A minibinder for a helix-turn-helix protein

The target is an HTH cro/C1-type domain-containing protein from Bacteroidota, possibly just one domain of it.

Target sequence: MTKISKEDNVFLKALGKRIRDIRKEKGFTQVELGDMIDMEKPNMNRLEKGGTNPTILTLKKICIALGITLDYLLLDLQQND

Our starting binder, 83 residues long: SEEERERERRRLERERREARRERRAKVREVVEVLDELPENASGGSESLEQKFQALLREFWRFNEKVQKKIKRIDRLLEELENS

Folding the sequences together gives this model.
């Protein structure tokens, strides 16, 4: 069992916020994005708040659903929100 | 002198561009792992997932260093303009 470090927590919050911002920009609700990637709304919300470490498959599905590339998602990650 | 300040400005701007280039290269390493995932797989292998997660953590640590370096460079460039 791996404990979540402070660094991992900061990363996951930044990643979740980036996903939420793009989802809102594209005009999708959490339910709509969740349906596209087979994720229930509570789990989508927890991911966007940094409460989940997404797998490679989950991130791929999110990028496809949002019509973006993974490098687009990662290059603008911000640490100072 | 003005010539010395201009040389320092060019050096700092070059250093900033190099830091950004290095970050893009690190992101590409992560993205390349995604290309190893079979298109119709229900999920990646355990070893592929571990590789992906390790590269993500390396990218995040590198990104933190790049952002700190760029902030310092931007501050120094501002000081050169105001001196």
């Amino acid at each position: 069992m791996t404990k979540i470090s402070k660094e991992d927590n900061v990363f996951l919050k930044a990643l979740g916020k980036r996903i939420r911002d793009i989802r809102k920009e594209k005009g999708f609700t959490q339910v709509e994005l969740g349906d596209m990637i087979d994720m229930e709304k509570p789990n989508m919300n927890r991911l966007e708040k940094g409460g989940t470490n997404p797998t490679i498959l989950t991130l791929k599905k999110i990028c496809i659903a949002l019509g973006i590339t993974l490098d687009y998602l990662l290059l603008d990650l911000q640490q100072n929100d | 002198s003005e010539e010395e300040r201009e040389r320092e400005r060019r050096r700092l701007e070059r250093e900033r561009r190099e830091a950004r280039r290095e970050r893009r290269a690190k992101v590409r390493e992560v993205v390349e792992v995604l290309d190893e995932l079979p298109e119709n797989a229900s999920g990646g292998s355990e070893s592929l997932e571990q590789k992906f997660q390790a590269l993500l953590r390396e990218f995040w640590r590198f990104n933190e260093k790049v952002q700190k370096k760029i902030k310092r460079i931007d501050r120094l460039l501002e000081e050169l303009e105001n001196s």

The site is a largely hydrophobic patch on the target's helices, including Phe11, Ile56, Leu59, Leu70 and Leu74, with loops around Asn53 and Leu77 at its edges. The binder lays two helices across it. Every structure and binding outcome here is a model's prediction, and none is measured in an assay. We compare each mutant with the working design, the best so far.

Q: Binder Leu56 packs against target Phe11 and Leu74. Would the Leu56→Ile mutant outcompete the working design?

A: No, it is predicted to lose badly, and it has no reliable pose. Isoleucine is equally greasy but branches nearer the backbone, so this spot probably cares about shape.

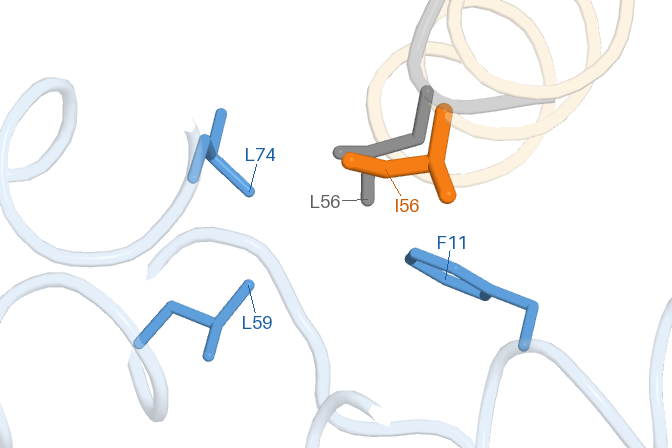
Binder Leu56→Ile overlaid on the earlier pose near target Phe11, Leu59 and Leu74, with the old side chain gray, the new one orange and target residues blue. Each close-up shows one of several predicted models, with close polar atoms joined by dashes; a bond that most other predictions lack is treated as absent in the text.

Q: Binder Arg61 rests against target Glu7. Is Arg61→Leu likely to harm binding?

A: Yes, it is likely harmful. Leucine hardly reaches Glu7, and a long, positive side chain presumably suits that acidic neighbor better.

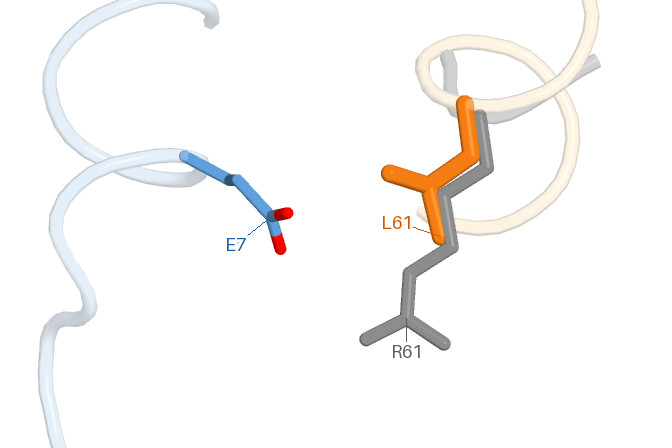
Binder Arg61→Leu beside target Glu7.

Q: Binder Glu49 packs against target Thr55 and Ile56 and hydrogen-bonds to the Ile56 backbone. Binder Glu64 touches target Gln79 and sits near the like charge of target Glu7. How would you characterise binding after Glu49→Ile with Glu64→Leu?

A: Severely impaired, the model predicts, with no dependable pose. Isoleucine's side chain cannot make that hydrogen bond, which may outweigh any relief from repulsion, but we cannot separate the swaps.

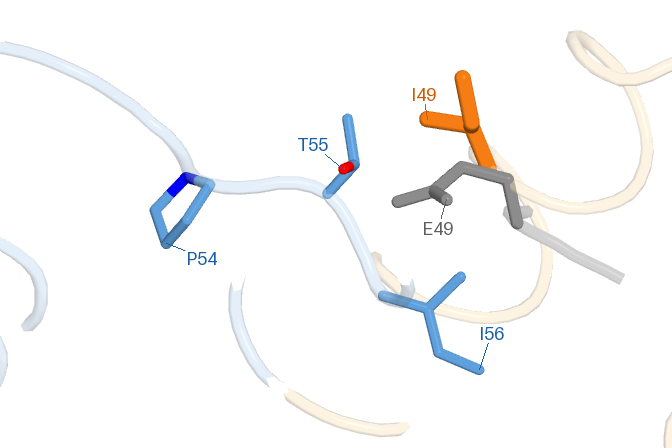
Binder Glu49→Ile overlaid on the earlier pose near target Pro54, Thr55 and Ile56.

Q: Binder Asn63 only grazes target Leu77, while binder Gln67 hydrogen-bonds to that leucine's backbone. Consider Asn63→Arg with Gln67→Gly. Does the pair raise, lower or preserve binding?

A: It lowers predicted binding sharply. Arg63 packs against Leu77 and bonds to its backbone, but Gly67 makes no lasting contact, and binder Trp60 and Arg61 leave target Glu7. Glycine may also loosen the helix, though either swap could be responsible.

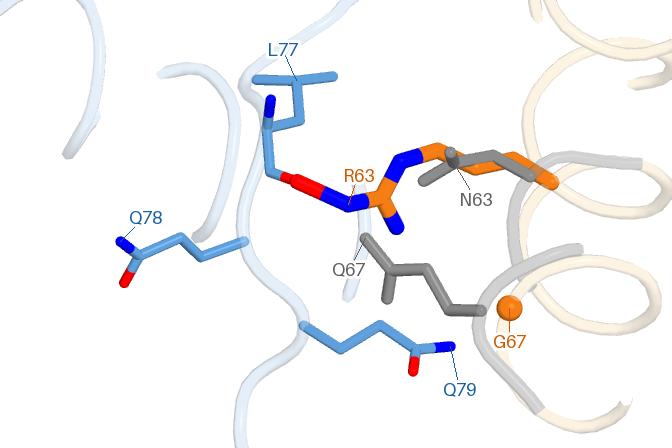
Binder Asn63→Arg and Gln67→Gly beside target Leu77, Gln78 and Gln79.

Q: Return to binder Leu56, against target Phe11 and Leu74. Would Leu56→Gln outcompete the working design?

A: No, plausibly it would lose. The binder is modelled in a different pose, with Gln56 against target Gly67 and hydrogen-bonded to the backbone of target Ile68. A polar amide seems a poor match for the original greasy spot.

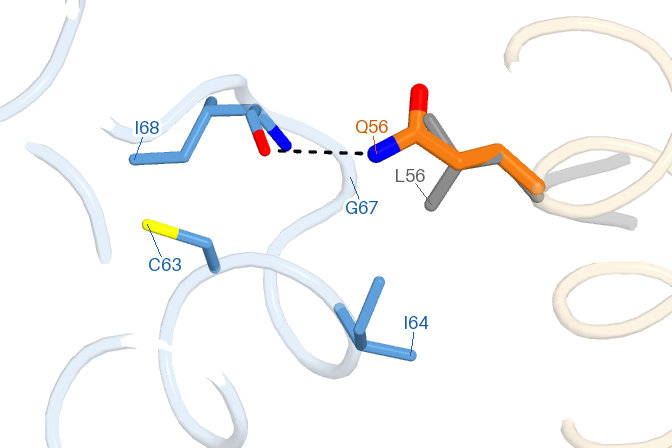
Binder Leu56→Gln, with the old binder overlaid on the new pose, near target Cys63, Ile64, Gly67 and Ile68.

Q: Binder Leu34 packs against target Ile56, Lys60 and Leu70, while binder Leu76 has no lasting target contact. Is Leu34→Phe with Leu76→Arg likely to harm binding?

A: No, it is likely beneficial, and both swaps enter the working design. Phe34 keeps leucine's partners and also reaches target Leu59. The backbones of binder Phe34 and Leu37 hydrogen-bond to target Lys60, binder Glu39 meets target Ile64, and binder Leu48 meets target Ile56. The ring plausibly fills the patch better. Arg76 stays off the target, but we cannot exclude a contribution from it.

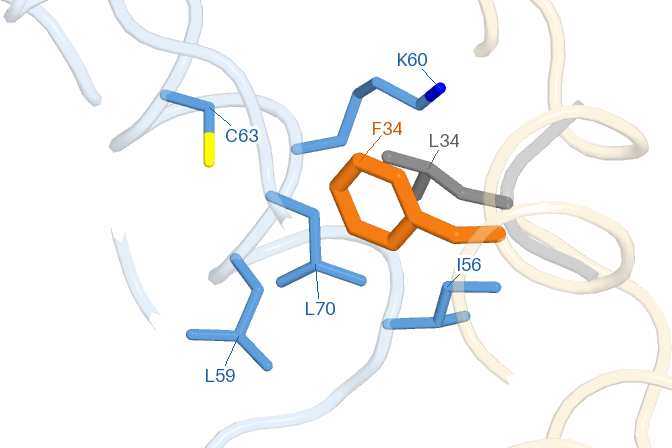
Binder Leu34→Phe beside target Ile56, Leu59, Lys60, Cys63 and Leu70.

Q: Binder Glu36 makes no regular contact, while binder Glu49 lies against target Thr55 and Ile56 and bonds to the latter's backbone. How would you characterise binding after Glu36→Arg with Glu49→Asp?

A: Essentially unchanged in the prediction, so we keep neither swap. Arg36 stays clear of the target, and Asp49 retains both the packing and the hydrogen bond. A shorter carboxylate apparently does the same job.

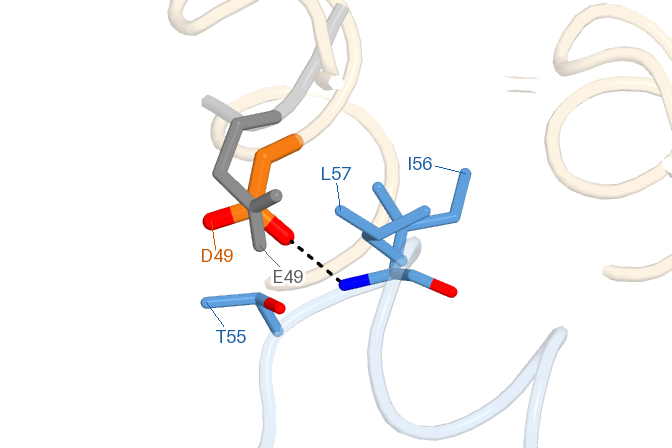
Binder Glu49→Asp beside target Thr55, Ile56 and Leu57.

Q: Binder Gln67 hydrogen-bonds to the backbone of target Leu77. Consider Gln67→Asn. Does it raise, lower or preserve binding?

A: It raises predicted binding and joins the working design. Asn67 keeps the bond to Leu77 and also bonds to target Gln78. The shorter amide may simply sit better against this loop.

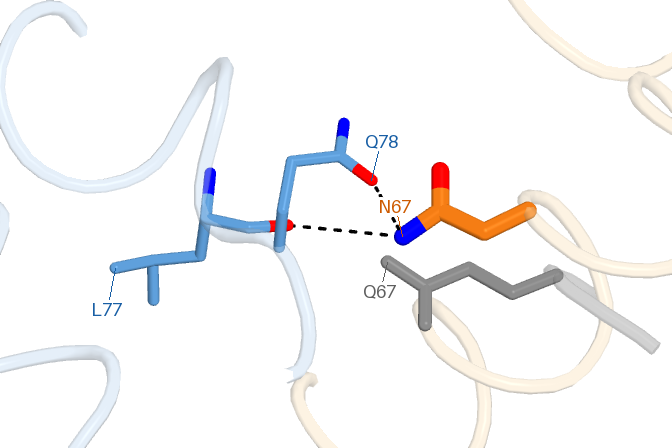
Binder Gln67→Asn beside target Leu77 and Gln78.

Q: In the working design, binder Asn63 now hydrogen-bonds to the backbone of target Leu77. Would Asn63→Lys outcompete that design?

A: No, we expect it to lose. Lys63 keeps the bond and adds packing against Leu77, yet binder Asn67 lets go of target Gln78 and binder Val27 leaves target Leu74. The longer chain may disturb how its neighbors sit.

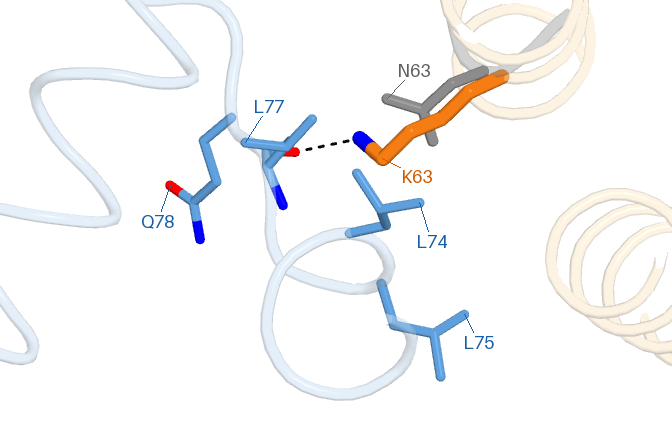
Binder Asn63→Lys beside target Leu74, Leu75, Leu77 and Gln78.

Q: Binder Ser47 has no persistent target contact, and binder Asn63 bonds to the backbone of target Leu77. Is Ser47→Glu with Asn63→Lys likely to harm binding?

A: Yes, harm is predicted. Glu47 finds no partner, Lys63 keeps the backbone bond, and binder Asn67 again loses target Gln78. Since the lysine is unfavorable alone, it is the likelier cause.

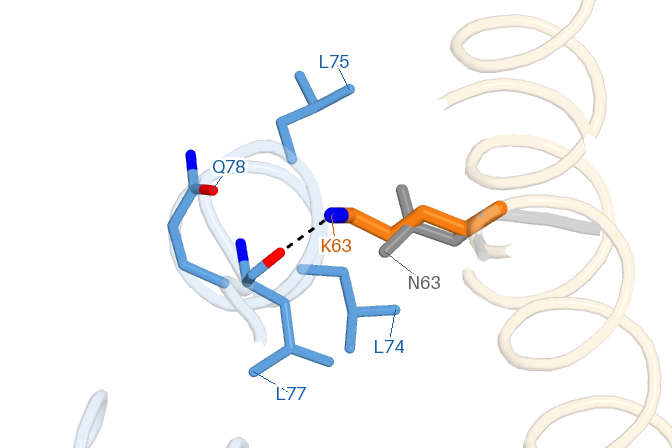
Binder Asn63→Lys, from the paired mutant, beside target Leu74, Leu75, Leu77 and Gln78.

Q: Binder Asp74 has no regular partner on the target. How would you characterise binding after Asp74→Asn?

A: Predicted binding is about the same, and the working design stands. Asn74 has no partner either. Notice that the bond from binder Asn67 to target Gln78 disappears here too, without evident cost, so that bond alone probably does not explain the outcomes at binder positions 63 and 67.

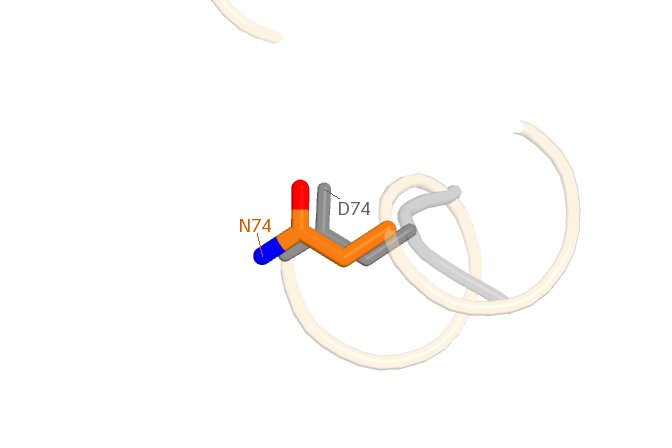
Binder Asp74→Asn, with no target residue near enough to draw.

Q: Binder Leu56 still lies against target Phe11 and Leu74. Consider Leu56→Tyr. Does it raise, lower or preserve binding?

A: It lowers predicted binding greatly, and the model settles on no trustworthy pose. Tyrosine is probably too bulky. Taken with isoleucine and glutamine, this suggests the spot needs leucine's shape as well as its hydrophobicity.

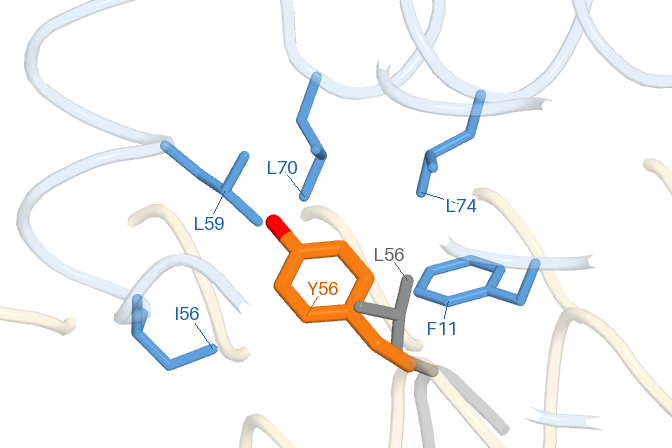
Binder Leu56→Tyr beside target Phe11, Ile56, Leu59, Leu70 and Leu74.

Q: Binder Phe34 packs against target Ile56, Leu59, Lys60 and Leu70, and its backbone bonds to Lys60. Would Phe34→Thr outcompete the working design?

A: No, it is predicted to fall far behind. Thr34 touches only target Ile56, while binder Leu37 loses target Lys60 and binder Glu39 loses target Ile64. A small, polar side chain apparently leaves the patch unfilled and the adjoining binder loop unsupported.

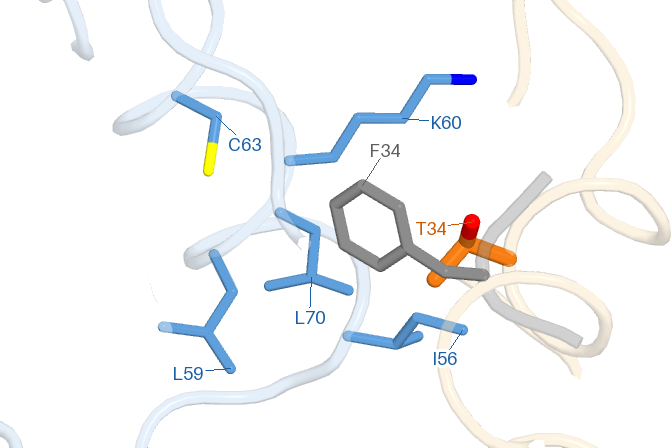
Binder Phe34→Thr beside target Ile56, Leu59, Lys60, Cys63 and Leu70.

Q: Binder Phe34 covers that same patch, and binder Glu49 holds the backbone of target Ile56. Is Phe34→Leu with Glu49→Tyr likely to harm binding?

A: Yes, it is likely very harmful, and no convincing pose emerges. The starting design docks with Leu34, so suspicion falls on losing the carboxylate at binder position 49, although neither swap is tested alone.

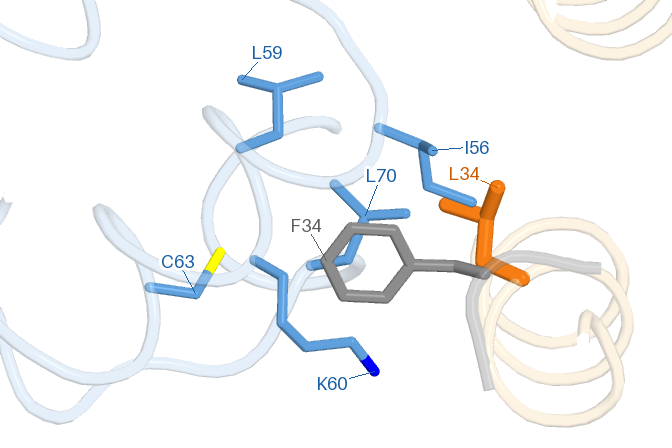
Binder Phe34→Leu overlaid on the earlier pose near target Ile56, Leu59, Lys60, Cys63 and Leu70.

Q: Binder Val31 packs against target Leu70 and Asp71, and binder Glu39, in the loop, against target Ile64. How would you characterise binding after Val31→Leu with Glu39→Ile?

A: Heavily impaired, by prediction, and the binder cannot be placed with confidence. Leucine might crowd a snug contact, or isoleucine might reshape the loop. Without a pose or separate mutants, we cannot tell.

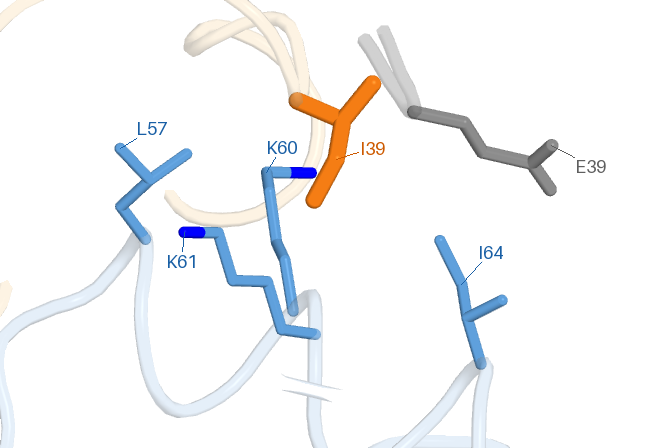
Binder Glu39→Ile beside target Leu57, Lys60, Lys61 and Ile64.

Q: Binder Trp60 spreads over target Val10, Phe11, Ala14, Leu77 and Gln79. Consider Trp60→Met. Does it raise, lower or preserve binding?

A: It roughly preserves predicted binding, and tryptophan stays. Met60 packs against target Glu7, Asp8 and Phe11, and its backbone bonds to target Gln79. Binder Phe59 gains target Phe11 and binder Asn63 gains Gln79, while binder Arg57 loses target Phe11 and Asn53 and binder Arg61 loses Glu7. The gains and losses seem to balance.

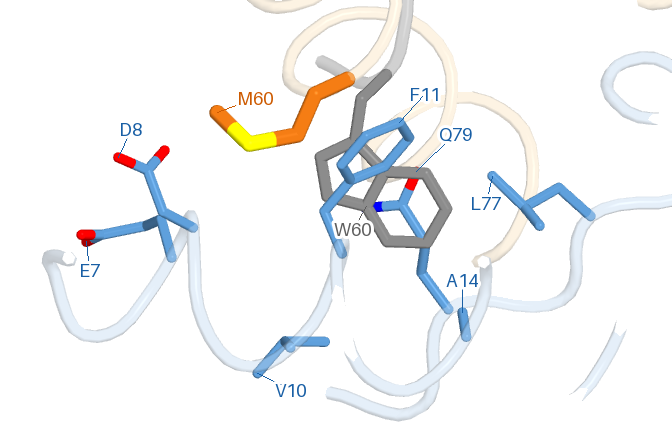
Binder Trp60→Met beside target Glu7, Asp8, Val10, Phe11, Ala14, Leu77 and Gln79.

The best design overall carries Leu34→Phe, Leu76→Arg and Gln67→Asn. It is predicted to bind far better than the start, with a confidently modelled interface.

Final sequence: SEEERERERRRLERERREARRERRAKVREVVEVFDELPENASGGSESLEQKFQALLREFWRFNEKVNKKIKRIDRRLEELENS

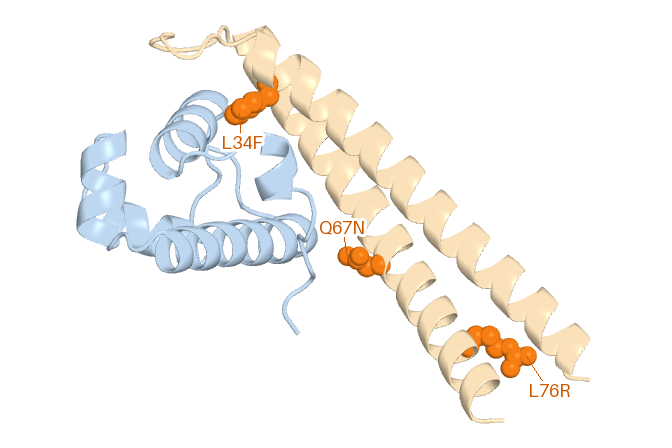
The whole final complex, with the target pale blue, the binder pale orange and side chains that differ from the start as orange spheres.

So what does this target want? The predictions favor a closely fitted hydrophobic center: leucine at binder position 56 against target Phe11 and Leu74, and a large hydrophobe, with phenylalanine in the best design, at binder position 34 against target Ile56, Leu59, Lys60 and Leu70. Binder Val27, Val30, Val31, Phe52 and Phe59 complete that surface, though none is tested alone. Binder position 60 accepts tryptophan or methionine.

Around the rim, they favor polar side chains on the binder: glutamate or aspartate at 49 for the backbone of target Ile56, arginine at 61 beside target Glu7, and asparagine at both 63 and 67 along the target's Leu77 loop.

They argue against isoleucine, glutamine or tyrosine at binder position 56, threonine at 34, leucine at 61 and lysine at 63. On the weaker evidence of paired swaps, they also discourage removing the carboxylate at 49 and combining Arg63 with Gly67 or Leu31 with Ile39.